# Minibinder variants against a bacterial DUF3368 domain-containing protein

Target, the DUF3368 domain-containing protein: MIIISDTSPLCYLILIDCIDILPQLYGNVIITEAVYQELQAEATPEIVKKWIKNPPNWLIIETINDLSDTELDKLDQGEKEAIILAEEIKADLVILDDKIARNIANKRGLKIIGLLGILGNAAQNNLIDLSTKITELQQTSFFISPKLLNLVRKKFNLE

Starting binder: MRIRMTRENHEKMRAFLRSAIASGDDDDLIRDFLAILDAAADEPGDEAEADNGDNDDFYMFANLWLAMQ

The two are predicted to dock like this:
């Protein structure tokens, strides 16, 4: 299974202390050089920068050919490179949360999952408690609208 | 964005949201989600595609719900 990740999903999983669900669900996860650099950027949280200094063996860093693609110019470089690589190697799944990036990738026939989908898969496989991790995620910059959060807490914990 | 799912999951998701309304959780969010699912083309075959347009809440909900099936 070939899985490519963008930057922000990795940051949030590190912040809520469940990055290790990725190898358990997917085995190896691929990031591009741009994503690798974004994880080390000045503004990136210190716990994330510390984590990426000693990357685990399941995190594969790939370079891409520098191909011009004007549709992708409006995306961050990490998102652009993730989509380009996903097309080059025919990735089975791309982890993306940005709305514009998701829409472009979806239109191109790529299969997409966001952070809540990953947490759902982890919970279904008994790797996490979903309620606990959603509470931890709320303490980050990850945005979930109050109405959606209420629905999720009320219905998914009962089912 | 177009979210592809099995016909079975499409019907289960609609039933889940209708049950939420029936239990007193009737609000605009749930009605918007049902509108998206109901507007999915009644196409022959095993797949349904829900076009969430600009609705990020539906995308997040659908991602989570489908993952737990």
């Amino acid at each position: 299974m070939i899985i490519i990740s963008d930057t922000s999903p990795l940051c949030y999983l590190i912040l809520i202390d469940c990055i290790d669900i990725l190898p358990q669900l997917y085995g190896n996860v691929i990031i591009t050089e741009a994503v690798y650099q974004e994880l080390q950027a000045e503004a990136t949280p210190e716990i994330v920068k510390k984590w990426i200094k000693n990357p685990p063996n399941w995190l594969i860093i790939e370079t891409i050919n520098d191909l011009s693609d004007t549709e992708l110019d409006k995306l961050d470089q990490g998102e652009k490179e993730a989509i380009i690589l996903a097309e080059e190697i025919k990735a089975d799944l791309v982890i993306l949360d940005d709305k514009i990036a998701r829409n472009i990738a979806n239109k191109r026939g790529l299969k997409i999952i966001g952070l809540l989908g990953i947490l759902g898969n982890a919970a279904q496989n008994n790797l996490i408690d979903l309620s606990t991790k959603i509470t931890e995620l709320q303490q980050t910059s990850f945005f979930i609208s109050p109405k959606l959060l209420n629905l999720v807490r009320k219905k998914f914990n009962l089912e | 964005m177009r979210i592809r799912m099995t016909r079975e999951n499409h019907e289960k998701m609609r039933a889940f949201l209708r049950s939420a309304i029936a239990s007193g959780d009737d609000d605009d969010l749930i009605r918007d989600f049902l509108a998206i699912l109901d507007a999915a083309a009644d196409e022959p075959g095993d797949e349904a595609e829900a076009d969430n347009g600009d609705n990020d809440d539906f995308y997040m909900f659908a991602n989570l719900w489908l993952a737990m099936q």

All structures and binding outcomes described here were predicted by computer, and none was measured.

Round 1. L29R+W65Y+M68H made predicted binding far weaker than in the starting binder, which remained the baseline. L29, on the binder's second helix, had rested against target K147 and L148. On the third helix, W65 had covered target F156, and M68 had met G120 and L130. The variant could not be placed reliably, so no single mutation could be blamed, although all three made largely nonpolar contact sites more polar.

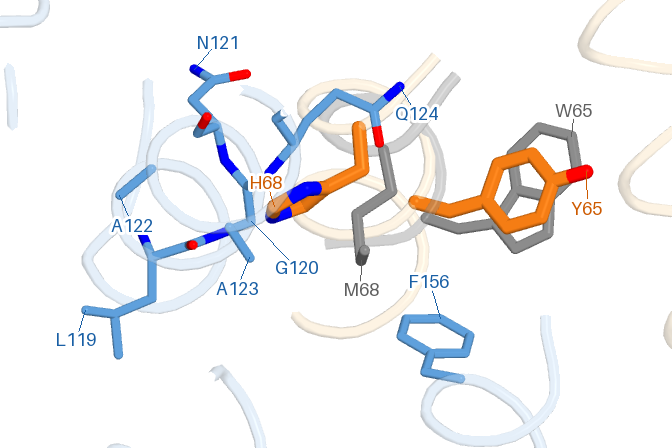
M68H and W65Y near target G120, Q124 and F156, with old side chains in gray, new ones in orange and target residues in blue. Throughout, dashed lines are the polar contacts of just the one model drawn; the text counts only contacts that most of the models share.

Round 2. With F61V+N63L, both on the third helix, the modelled interface deteriorated sharply. F61 had lain against target L151 and F156, while N63 had hydrogen-bonded to the backbone of G114. No dependable structure emerged, but valine has less reach than phenylalanine, and a leucine side chain cannot form that bond.

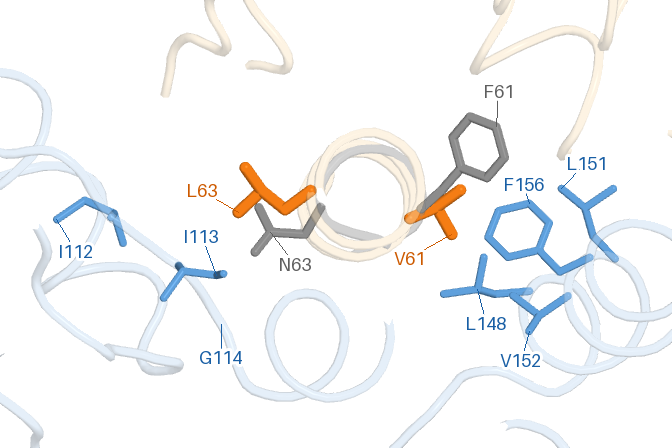
N63L and F61V beside target G114, L151 and F156.

Round 3. F16I+D57T was predicted to destabilize the complex greatly. The binder sat differently, and its first-helix residue 16 touched target F156 instead of K155. On the third helix, T57 lost the aspartate's hydrogen bond to target S145 and only grazed L116 and L148. Either mutation could have caused the rearrangement.

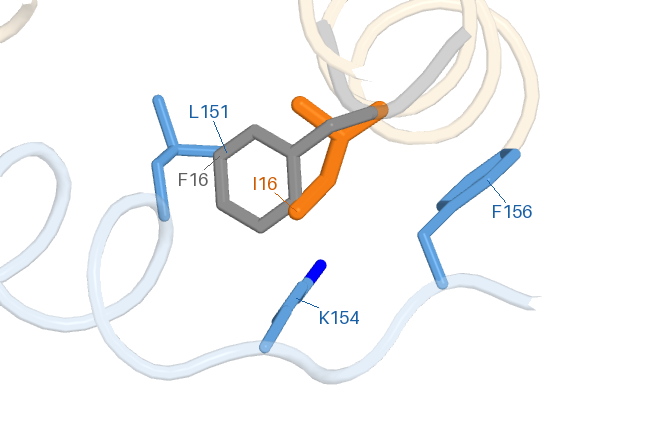
F16I with target L151, K154 and F156.

Round 4. F16Y+Y59I+A67L was expected to hurt badly, and gave no trustworthy binding mode. F16 had contacted target K155. On the third helix, Y59 had leaned on target R102 and hydrogen-bonded to the G114 backbone, which an isoleucine side chain cannot do. A67 had fitted against target G117, G120 and N121, where leucine may have been too bulky.

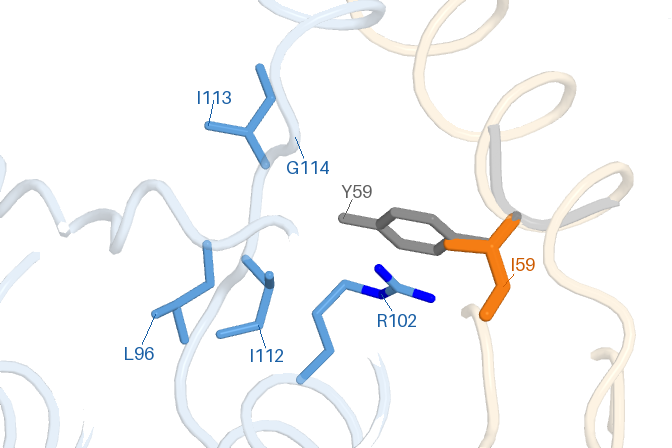
Y59I among target R102, I112, I113 and G114.

Round 5. Predicted binding was far weaker with D57I+A67L. Isoleucine removed the carboxylate that had bonded to target S145, and leucine again added bulk opposite G117 and G120. The binder's placement was too uncertain to separate these possible costs.

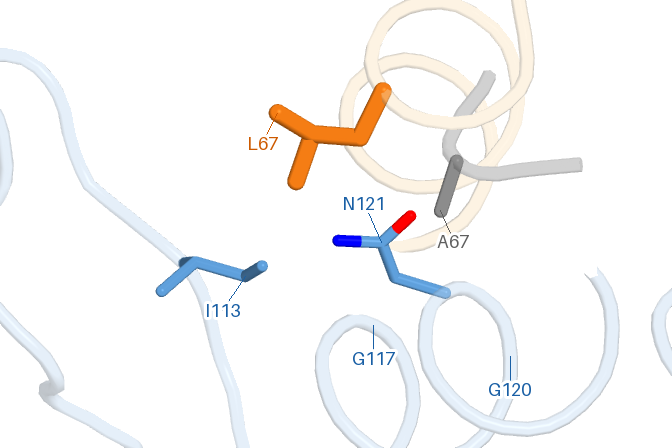
A67L facing target G117, G120 and N121.

Round 6. D25E+D27T+N52A improved the modelled interface and became the baseline. In a binder loop, E25 kept the salt bridge to target K154 but not the one to K155. Positions 27 (second helix) and 52 (third strand) had no consistent contact with the target before or after, and binder D54 lost its salt bridge to target K99. The contacts did not explain the gain.

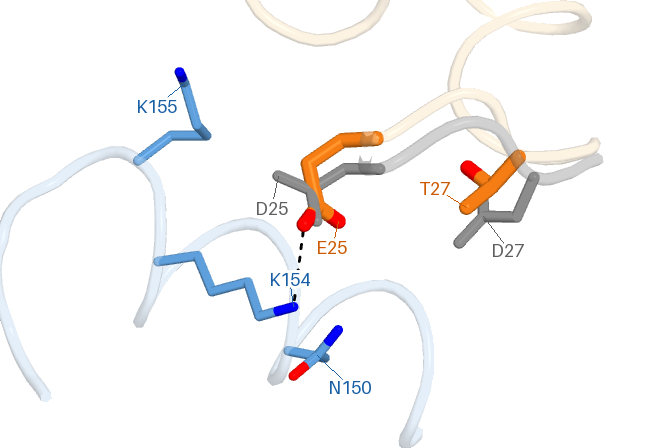
D25E and D27T, shown with target N150, K154 and K155.

Round 7. D57V+M68T left predicted binding about the same and was not carried forward. V57 still touched target L148 but could not bond to S145. T68 kept only F156 of the methionine's partners, giving up G120, Q124 and L130. The binder shifted, bringing its F16 onto target L151 and K154 while its M1 and R2 left N106, so gains may have offset losses.

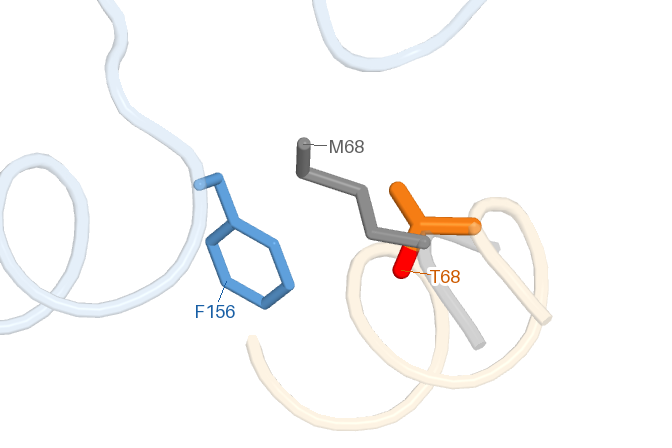
M68T next to target F156.

Round 8. Y59K+L64Y was predicted to destabilize the complex severely, with no convincing arrangement of the two chains. Lysine put a positive charge where Y59 had lain against target R102, which could have caused repulsion. L64, on the third helix, had nestled against target V152 and F156, a nonpolar site that may not have accommodated a larger ring with a hydroxyl.

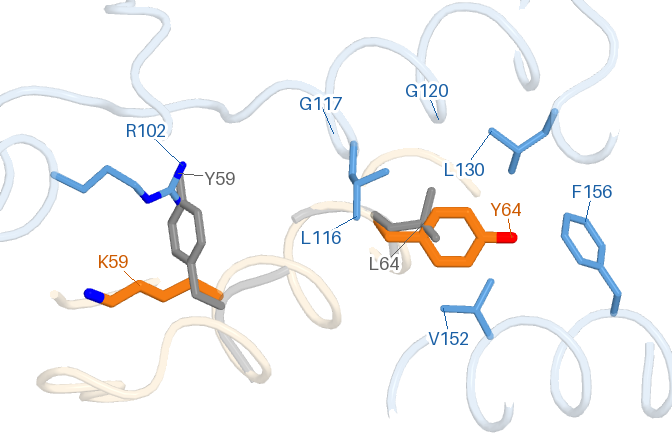
L64Y and Y59K with target R102, V152 and F156.

Round 9. The modelled interface deteriorated greatly under E25A+F33L+F61W. Alanine removed the charge that had paired with target K154. F33, on the second helix, had covered target L148 and L151, and F61 had covered L151 and F156. Resizing both may have spoiled their shared fit around L151, though there was no reliable structure to confirm it.

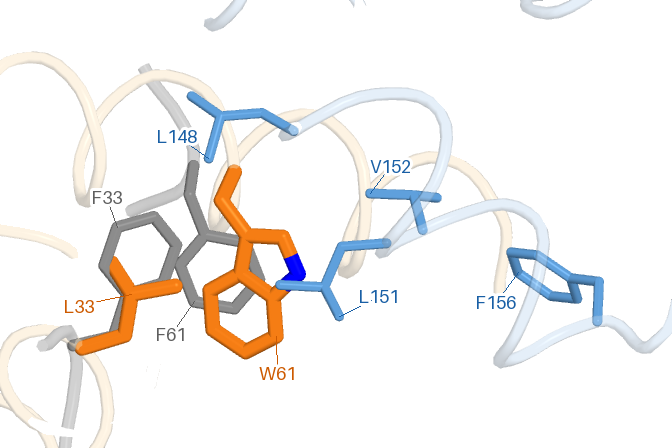
F61W and F33L near target L148, L151 and F156.

Round 10. L29A+F33V+F61W gave much weaker predicted binding. A29 kept target K147 but lost L148 and L151, and V33 no longer made lasting contact. W61 reached both leucines but left F156, and the bond from binder N63 to target G114 disappeared. The larger ring apparently could not make up for two shortened side chains on the second helix.

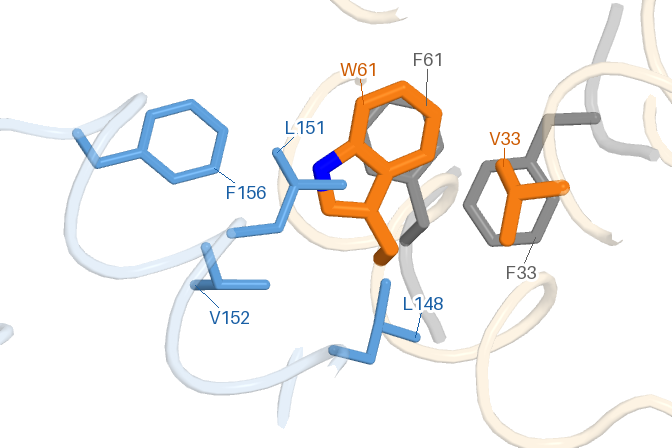
F61W and F33V with target L148, L151, V152 and F156.

Round 11. E25Q+L29E was expected to hurt. Q25 replaced the salt bridge to target K154 with a hydrogen bond. E29 stayed against target K147 without forming a salt bridge, and lost L148 and L151. A carboxylate was probably a poor partner for those leucines, even with a lysine close by.

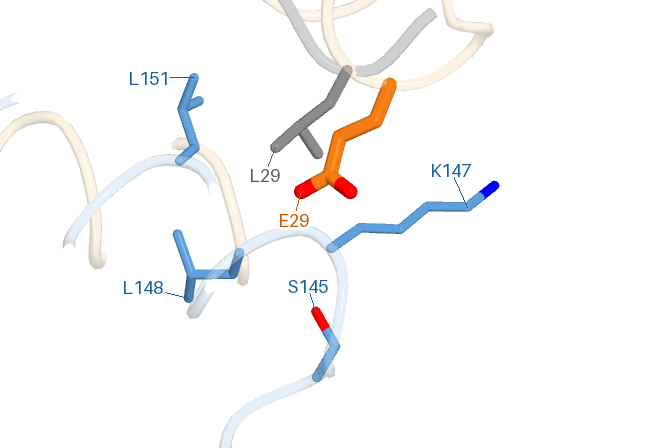
L29E beside target K147, L148 and L151.

Round 12. F61Y+L64V weakened predicted binding. Y61 kept target L151 and exchanged F156 for L148 and V152, while the shorter V64 held F156 but lost V152. Binder W65 and M60 also parted from target F156 and F142, respectively. Looser packing along the third helix was a plausible cause.

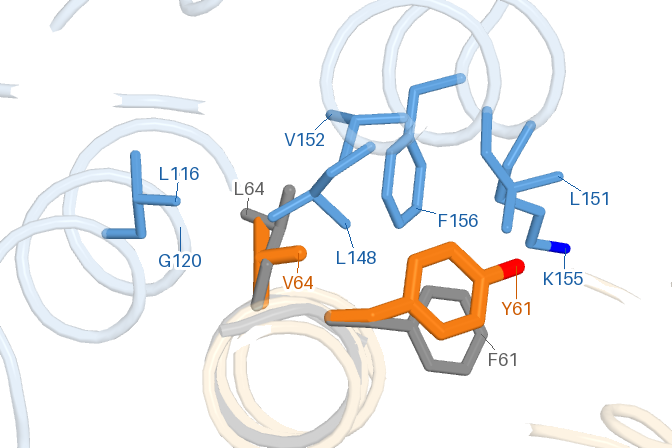
L64V and F61Y against target L148, L151, V152 and F156.

Round 13. With D57S+F61Q, the modelled interface deteriorated steeply, and the binder's position could not be established. Serine shortened the side chain that had reached target S145 and L148, and glutamine put a polar amide where a ring had covered L151 and F156. Since the S145 bond had been dispensable in round 7, F61Q was the likelier cause, though it was not tested alone.

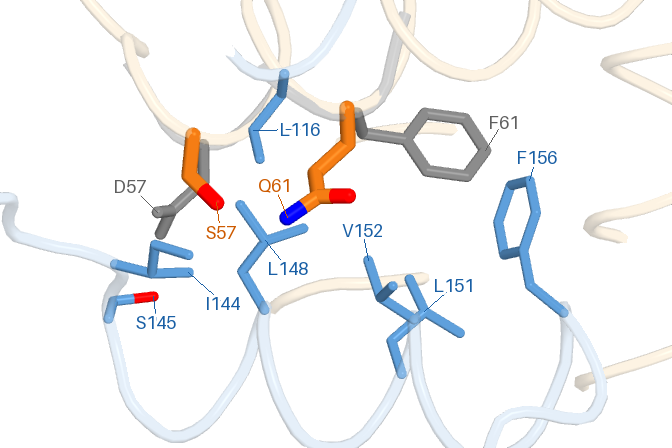
F61Q and D57S near target S145, L148, L151 and F156.

Round 14. L29Y+M68H was predicted to stabilize the complex and became the baseline. Y29 stayed against target K147 and traded packing with L148 and L151 for a hydrogen bond to the L148 backbone. H68 left target L130 and lay against G120, A123, Q124 and F156, a mixed surface that may suit a polar ring. Binder F16 gained L151 and K154, although E25 lost its salt bridge and Y59 its bond to G114. M68H had also appeared in round 1, suggesting that the accompanying mutations mattered to that loss.

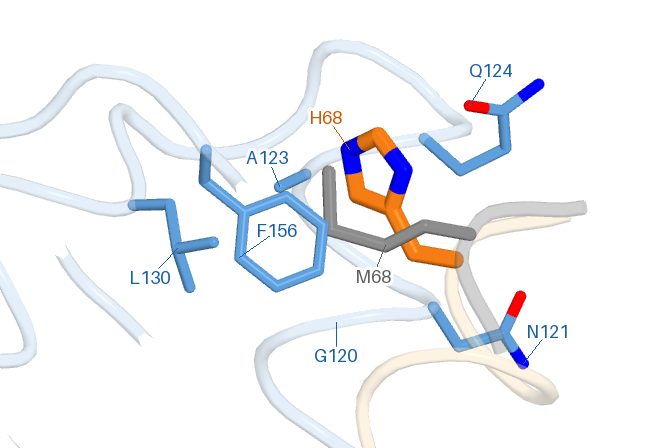
M68H among target G120, A123, Q124 and F156.

Round 15. Predicted binding was stronger with M60R+N63Q, and both joined the baseline. On the third helix, R60 kept the methionine's contacts with target L116 and L148, lost F142 and hydrogen-bonded to the F143 backbone. The longer Q63 bonded to the backbone of target I112 as well as G114, and touched I113. These added bonds may have outweighed the closeness of R60 to the like-charged target R102.

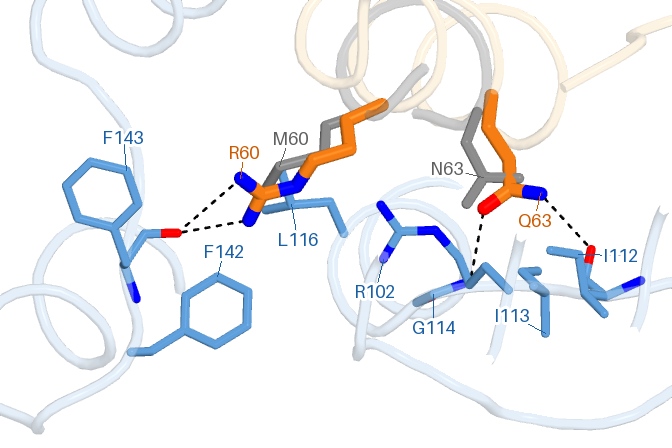
M60R and N63Q with target R102, I112, G114 and F143.

Round 16. R60M+A67L+H68F was expected to hurt considerably, and the baseline stood. M60 touched only target L148, without the F143 bond. F68 kept G120 and F156 but exchanged A123 and Q124 for L130. L67 met the same target residues as alanine, G117 and N121, while binder Q63 lost its bond to G114, perhaps because added bulk displaced the helix.

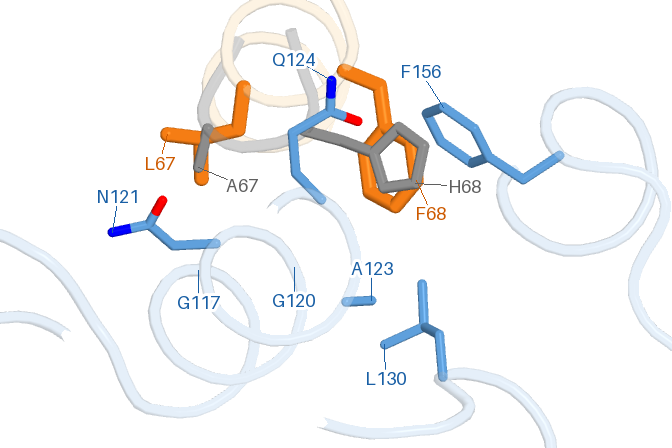
H68F and A67L facing target G117, G120, N121 and F156.

The best design overall came from round 15. It carried D25E+D27T+L29Y+N52A+M60R+N63Q+M68H, with a confidently modelled interface and far stronger predicted binding than the starting binder.

Final binder: MRIRMTRENHEKMRAFLRSAIASGEDTDYIRDFLAILDAAADEPGDEAEADAGDNDDFYRFAQLWLAHQ

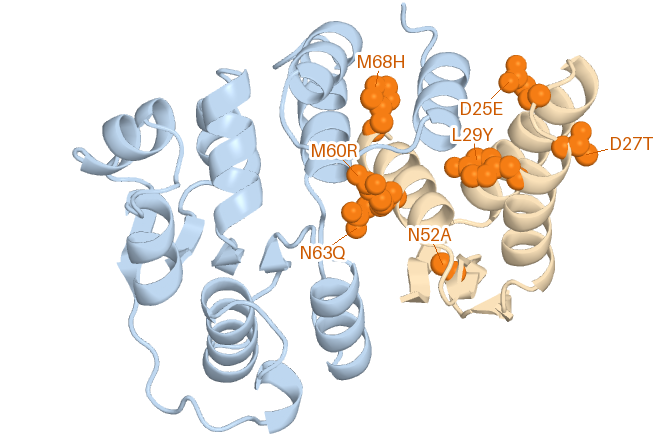
The final complex, with the target in pale blue, the binder in pale orange and side chains that differ from the start as orange spheres.

The predictions favored a binder that covered target L148, L151, V152 and F156 with sizeable nonpolar side chains: phenylalanine at binder positions 16, 33 and 61, and leucine at 64. Around this patch they favored long side chains able to hydrogen-bond to the target backbone, namely Y29 to L148, R60 to F143, and Q63 to I112 and G114. A small A67 and a polar ring at H68 suited the target helix around G120, while acidic D26 and D56 paired with target K147 and R102. The salt bridge from binder position 25 and the hydrogen bond from 57 appeared dispensable.

Predicted binding was weaker in every variant with a charge or alanine at binder position 29, a smaller residue at 33, leucine at 67, or a replacement for F16, Y59, F61 or L64. Because the mutations always came in combinations, these preferences for individual positions remained inferences.